Researcher: The starting design is a nanobody against a DUF6950 family protein from an unclassified Rhizobium.

Target, possibly a single domain: MILEEFLEAHHRFRFGGIGGNDCMTFAAAWVKEATGVDVIAHLRGSYSDAVGADIVIQRHGGLIAITDNLLSAHGFQRTRKPCDGDVGIVRIPADLAFGGEAVKEIAAVRWGPLWCGLTPKGGVVRKRMEWVAAWRIAA

Nanobody: QVQLAESGGGLVQPGGSLRLSCSASGGYFLAYDMGWYRQAPGKQRELVASIGGLFSRGTNYADSVKGRFTISRDNVEKRVYLEMNNLKPEDTAVYYCNAHDDDDDYWGQGTQVTVSS

Predicted structure:
Amino acid sequence: MILEEFLEAHHRFRFGGIGGNDCMTFAAAWVKEATGVDVIAHLRGSYSDAVGADIVIQRHGGLIAITDNLLSAHGFQRTRKPCDGDVGIVRIPADLAFGGEAVKEIAAVRWGPLWCGLTPKGGVVRKRMEWVAAWRIAA
Amino acid sequence: QVQLAESGGGLVQPGGSLRLSCSASGGYFLAYDMGWYRQAPGKQRELVASIGGLFSRGTNYADSVKGRFTISRDNVEKRVYLEMNNLKPEDTAVYYCNAHDDDDDYWGQGTQVTVSS
């Protein structure tokens, strides 16, 4: 499946990624479509709300750490030059995704100069997101 | 940077139909919200119809064109269409294609639509 087809598909938000995706499982779903590897298979359905997601993330040392653990276990390496199909951790204003005025980190997929992610308010696509970590997926 | 080119304008009698087409080149077409705007002489440019890009589902229409105009997009061919039916003299204007993201608006050069007996 090519990246644009994946992005155009209907993506329903569901914490835990059963019957839908959250921001982590959305990025992992792309990795699975591009490479055949489901890096988050063991965590799907292990949480079902924001509190559960935060507990899982905190147990693994934060969003960057859990994402690095999941991806590096399957040979996907960090990059300083994200390109199409790469996964990254981006900062978004909370009002775009969660309400409020705080800045939140989410996992997202790179598409040209854009980052594409899935949030409780739906999908987001933005060209001027600050990214703080990225991994080469080689799709 | 996306470049937009409109076509399909012309002279038509009241009650007639036209189909406007907008071609997009350069850039990430799927990411843009697309729209048609129009401007009659001496008036401000106004939104006619819009259609959402990636993750932005749905269409929106000016009240004056609801039920008569239909916007659609072809993401493979990178085109946007405006099907205009039951045209009225007040629809006479230059019609502009617009592509919009968070930061930027891009505009075509416009195509003239004239509805006259």
């Amino acid at each position: 499946m090519i990246l644009e087809e994946f992005l155009e598909a209907h993506h329903r938000f569901r914490f835990g990624g059963i019957g839908g995706n959250d921001c982590m499982t959305f990025a992992a779903a792309w990795v699975k479509e591009a490479t055949g590897v489901d890096v988050i298979a063991h965590l799907r359905g292990s949480y079902s709300d924001a509190v559960g997601a935060d507990i899982v993330i905190q147990r693994h040392g934060g969003l960057i750490a859990i994402t690095d653990n999941l991806l590096s276990a399957h040979g996907f390496q960090r990059t300083r030059k994200p390109c199409d199909g790469d996964v990254g951790i981006v900062r978004i204003p909370a009002d775009l995704a969660f309400g409020g005025e705080a800045v939140k980190e989410i996992a997202a997929v790179r598409w040209g100069p854009l980052w594409c992610g899935l949030t409780p308010k739906g999908g987001v696509v933005r060209k001027r997101m600050e990214w703080v970590a990225a991994w080469r997926i080689a799709a | 940077q996306v470049q937009l080119a409109e076509s399909g304008g012309g002279l038509v009698q009241p009650g007639g139909s036209l189909r406007l087409s907008c071609s997009a080149s350069g850039g990430y077409f799927l990411a843009y919200d697309m729209g048609w705007y129009r401007q009659a002489p001496g008036k401000q440019r106004e939104l006619v119809a819009s259609i959402g890009g990636l993750f932005s589902r749905g269409t929106n229409y000016a009240d004056s064109v609801k039920g008569r105009f239909t916007i659609s997009r072809d993401n493979v061919e990178k085109r946007v269409y405006l099907e205009m039916n039951n045209l009225k003299p007040e629809d006479t204007a230059v019609y502009y294609c617009n592509a919009h993201d968070d930061d930027d608006d891009y505009w075509g050069q416009g195509t003239q639509v004239t509805v006259s007996s």

How does it sit?

Modeller: Numbering runs sequentially along each chain, with no antibody scheme. The binder's CDR1 loop gathers around target Trp111, CDR2 covers Leu7 and the strand from Gly123 to Val125, and CDR3 aspartates pair with Arg126, Lys127 and Arg128. Framework Asn75 hydrogen-bonds to target Glu8. All structures and outcomes here are computed, and none is confirmed by experiment.

Researcher: What does glutamine in place of the binder's Asp102 do?

Modeller: Asp102 forms a salt bridge with target Arg126. Predicted affinity holds steady, so the starting design remains the parent, the base for each round. Glutamine still rests against Arg126, while that bridge and binder Asp103's bridge to Arg128 disappear, suggesting neither is essential.

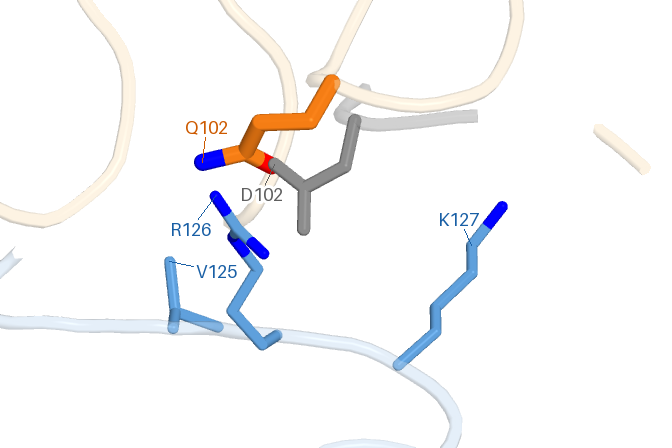
Glutamine in place of Asp102 near target Arg126, with the old side chain gray, the new orange and target residues blue. These views use one predicted model apiece and draw its polar contacts as dashes; the text follows the consensus of the predictions, so the two can differ.

Researcher: And glutamine in place of Leu54, in CDR2?

Modeller: Leu54 lies against target Leu7 and Val125. Computed binding goes down. The variant has no reliable pose, but a polar amide probably suits these greasy neighbours poorly.

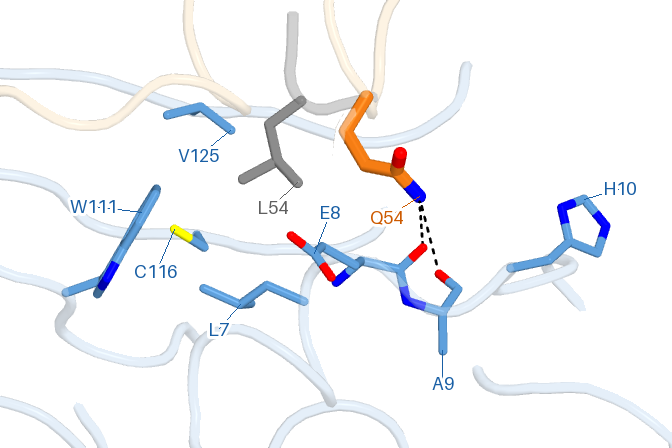
Glutamine in place of Leu54, near target Leu7 and Val125.

Researcher: What about asparagine in place of Asp102?

Modeller: This removes the charge facing target Arg126 while keeping the size. The calculation is indifferent, and the parent stays. Like glutamine, asparagine touches Arg126 while both bridges are lost, so the charge seems dispensable.

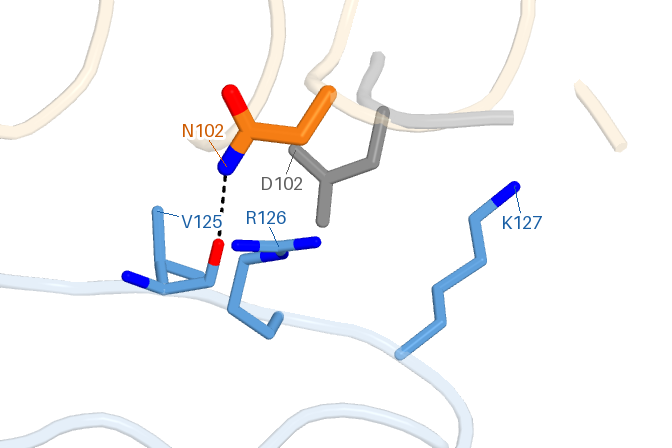
Asparagine in place of Asp102, beside target Arg126.

Researcher: Leucine in place of Tyr28, in CDR1?

Modeller: Tyr28 spans target Trp111, Gly112, Pro113 and Leu114. Predicted affinity falls. Leucine's placement is uncertain, but it may cover this turn less well than a broad ring.

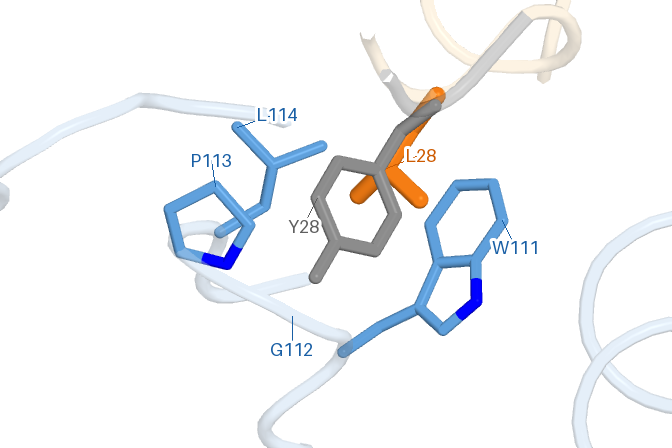
Leucine in place of Tyr28, by target Trp111 through Leu114.

Researcher: Suppose a round combines phenylalanine in place of Tyr28, methionine in place of Ala31, valine in place of Leu54 and isoleucine in place of Phe55.

Modeller: Tyr28 and Ala31 share target Trp111, while Leu54 and Phe55 share Val125. The combination is strongly disfavored by the calculation. No dependable pose explains why, though staying hydrophobic is apparently insufficient.

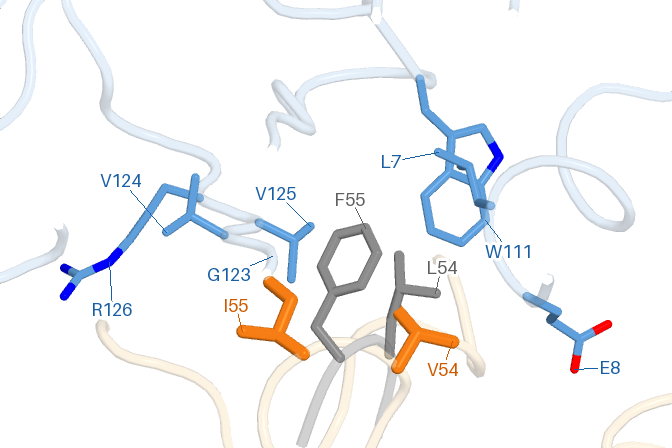
Isoleucine in place of Phe55 and valine in place of Leu54, overlaid on the parent's pose near target Leu7 and Val125.

Researcher: Glycine in place of Leu30, with alanine in place of Phe55?

Modeller: Leu30 meets target Glu8 and Trp111, and Phe55 lies along Gly123 to Val125. Computed binding goes down sharply. The new contacts are unresolved, but shrinking both side chains plausibly sacrifices buried surface.

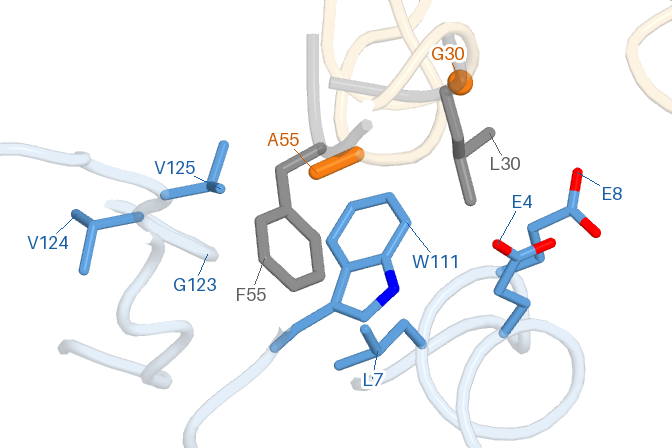
Alanine in place of Phe55 and glycine in place of Leu30, overlaid on the parent's pose near target Trp111 and Val125.

Researcher: How about proline in place of Tyr28, aspartate in place of Ala31, glycine in place of Leu54 and serine in place of Arg57?

Modeller: The first two touch target Trp111, Leu54 touches Leu7 and Val125, and Arg57 has no lasting partner. Predicted affinity falls steeply, leaving no trustworthy pose. Lost hydrophobic packing is a likely cause, though no single swap can be blamed.

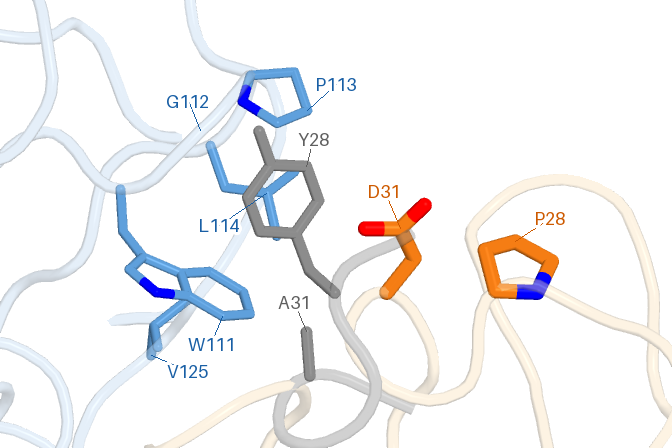
Aspartate in place of Ala31 and proline in place of Tyr28, near target Trp111 and Pro113.

Researcher: Arginine in place of Leu30, plus tryptophan in place of Phe55?

Modeller: Leu30 sits by target Glu8 and Trp111, Phe55 on the Val125 strand. The calculation disfavors the pair. The geometry is unclear, but added bulk may outweigh any attraction between arginine and Glu8.

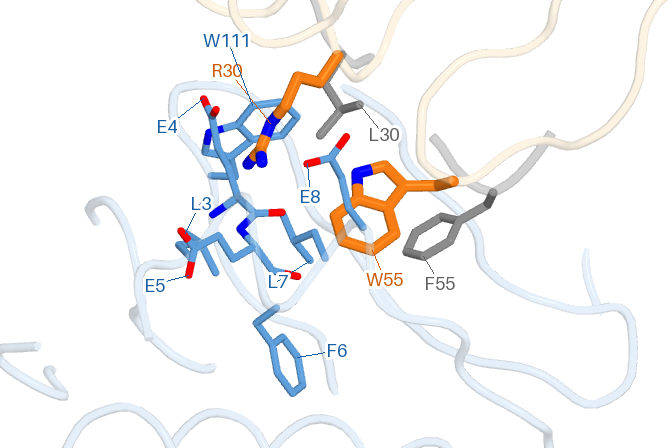
Tryptophan in place of Phe55 and arginine in place of Leu30, overlaid on the parent's pose near target Glu8 and Trp111.

Researcher: And tyrosine in place of Leu30, alone?

Modeller: That alters the same contact with target Glu8 and Trp111. Computed binding goes down, with no settled pose. Perhaps the site prefers a compact aliphatic group to a ring.

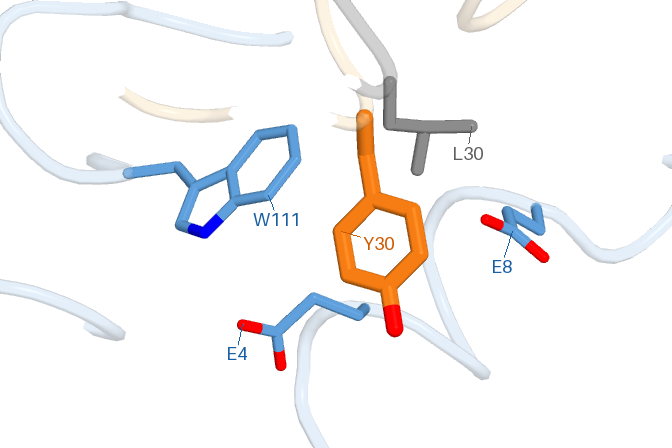
Tyrosine in place of Leu30, near target Glu4, Glu8 and Trp111.

Researcher: Take glutamate in place of Tyr28, lysine in place of Leu30, leucine in place of Asp101 and asparagine in place of Asp102.

Modeller: The CDR1 pair contacts target Trp111, and the aspartates bridge to Lys127 and Arg126. There is a large fall in predicted affinity. Charges around Trp111 could be responsible, but the pose is uncertain and the swaps cannot be separated.

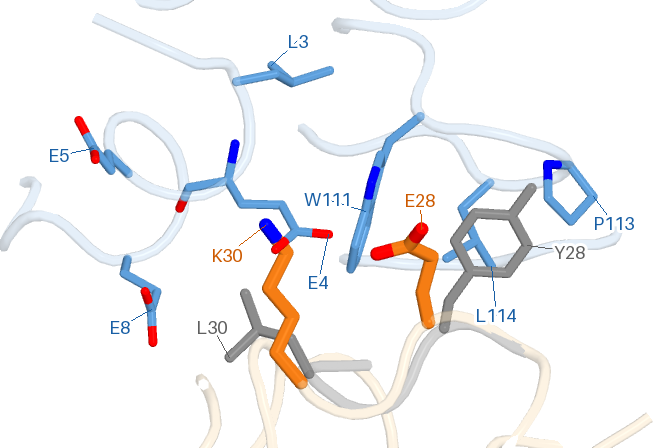
Glutamate in place of Tyr28 and lysine in place of Leu30, overlaid on the parent's pose near target Glu8 and Trp111.

Researcher: What of isoleucine in place of both Leu30 and Leu54, leucine in place of Phe55 and glutamine in place of Asp102?

Modeller: Their target partners include Trp111, Leu7, Val125 and Arg126, respectively. Predicted affinity rises, and this becomes the parent. Ile30 adds target Glu4, and Ile54 adds Glu8 and Trp111. Leu55 reaches target His11, Phe26 and Cys116, and both its backbone and binder Gln102 hydrogen-bond to the Gly123 backbone. CDR2 may be seating more snugly, though the gain belongs to the set.

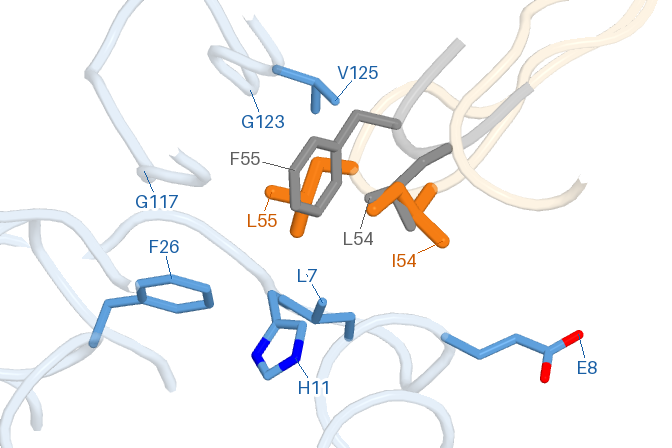
Leucine in place of Phe55 and isoleucine in place of Leu54, near target Leu7, His11, Phe26 and Gly123.

Researcher: What happens with leucine back in place of Ile30?

Modeller: Ile30 touches target Glu4, Glu8 and Trp111. Computed binding is essentially unchanged, so isoleucine stays. Leucine keeps those partners, suggesting the previous gain comes from the other swaps.

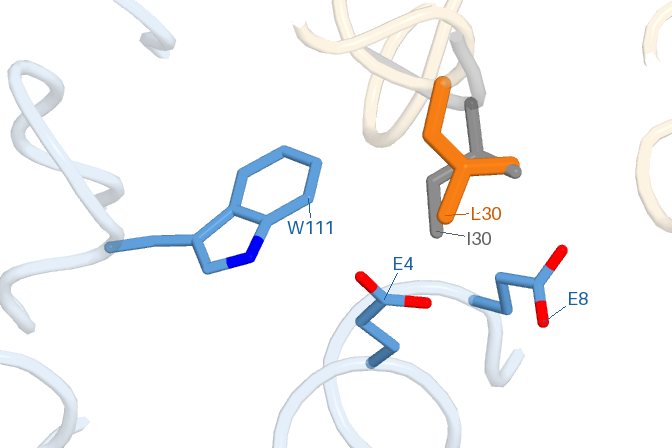
Leucine in place of Ile30, beside target Glu4, Glu8 and Trp111.

Researcher: Asparagine in place of Asp101, with leucine in place of Asp104?

Modeller: Both aspartates bridge to target Lys127, and Asp104 also to Arg128. The calculation heavily disfavors this round. No clear pose emerges, but removing both acids probably leaves Lys127 without a countercharge.

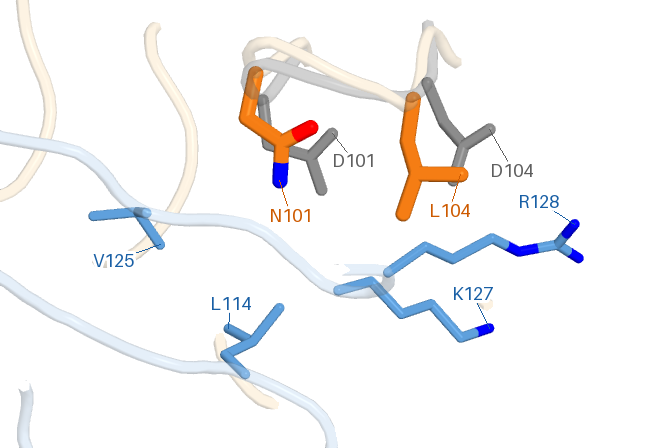
Leucine in place of Asp104 and asparagine in place of Asp101, near target Lys127 and Arg128.

Researcher: Asparagine in place of Ser56?

Modeller: This CDR2 serine has no consistent target contact. Computed binding goes up, and the swap joins the parent. Asn56 touches target Gly123 and hydrogen-bonds to its backbone, plausibly because the amide reaches farther. Contacts shift elsewhere too, with binder Gln102 bonding to the Lys127 backbone and binder Asp103 trading Arg126 for Arg128.

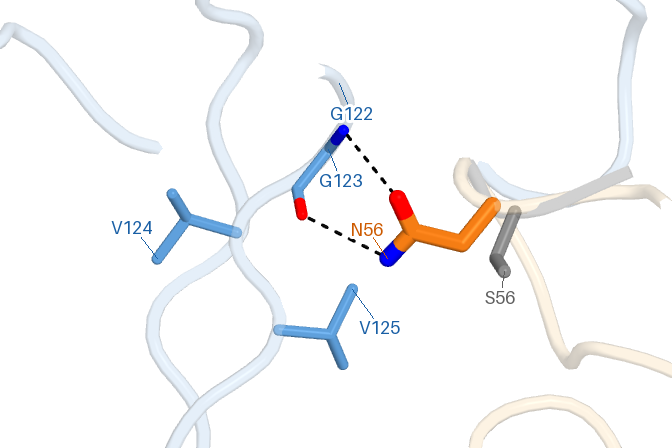
Asparagine in place of Ser56, by target Gly122 through Val125.

Researcher: Consider glutamate in place of Ile30, methionine in place of Ile54, histidine in place of Leu55 and glutamate in place of Asp104.

Modeller: Both isoleucines touch target Trp111, Leu55 nestles by Phe26 and Cys116, and Asp104 pairs with Lys127. Predicted affinity falls far below the parent's. With no reliable structure, polar groups on hydrophobic surfaces are only a possible explanation.

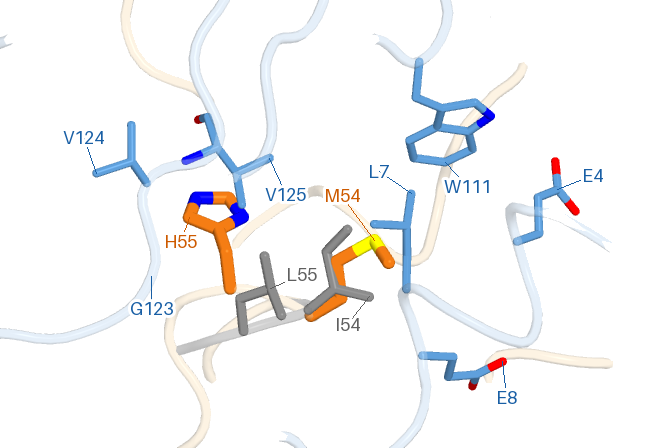
Histidine in place of Leu55 and methionine in place of Ile54, overlaid on the parent's pose near target Trp111 and Val125.

Researcher: Leucine in place of Asp101, with glutamate in place of Asp103?

Modeller: These aspartates bridge to target Lys127 and Arg128, respectively. The pair is favored by the calculation and carried forward. Leu101 rests on target Val125, while Glu103 only grazes Arg128. New hydrophobic contact may outweigh the lost bridges, since binder Asp104 still pairs with Lys127, but neither swap is isolated.

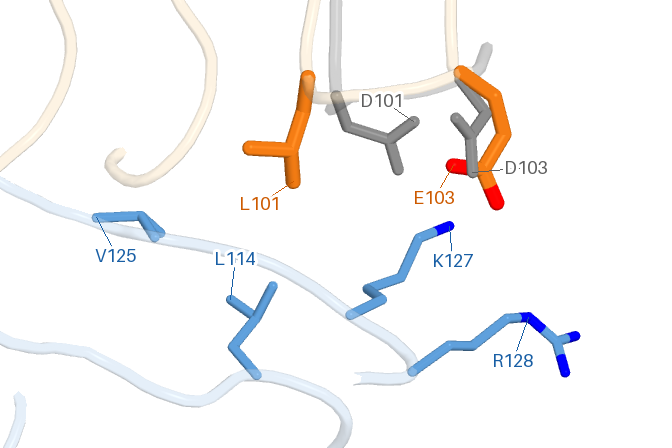
Leucine in place of Asp101 and glutamate in place of Asp103, near target Val125, Lys127 and Arg128.

Researcher: Which design is best overall?

Modeller: That one, with a confidently modelled interface and predicted affinity far above the start. It carries Ile30, Ile54, Leu55, Asn56, Leu101, Gln102 and Glu103.

Its sequence: QVQLAESGGGLVQPGGSLRLSCSASGGYFIAYDMGWYRQAPGKQRELVASIGGILNRGTNYADSVKGRFTISRDNVEKRVYLEMNNLKPEDTAVYYCNAHLQEDDYWGQGTQVTVSS

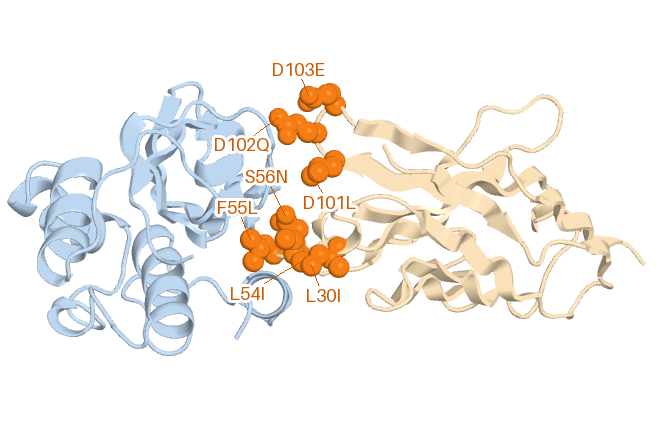
The final complex, with the target pale blue, the binder pale orange and side chains differing from the start as orange spheres.

Researcher: So what does this target want from a binder?

Modeller: The predictions favor well-fitted hydrophobic cover for target Trp111, Leu7 and Val125. On the binder, that means tyrosine at 28, leucine or isoleucine at 30, and isoleucine at 54 alongside leucine at 55. They also favor asparagine at 56, bonding to the target's Gly123 backbone. In CDR3, a neutral amide serves at 102, and leucine at 101 is favored together with glutamate at 103 while Asp104 holds target Lys127. They argue against leucine at 28, tyrosine at 30 and glutamine at 54. Less certainly, because those swaps come in groups, they warn against shrinking or charging the hydrophobic contacts of CDR1 and CDR2, or leaving target Lys127 without an acidic partner.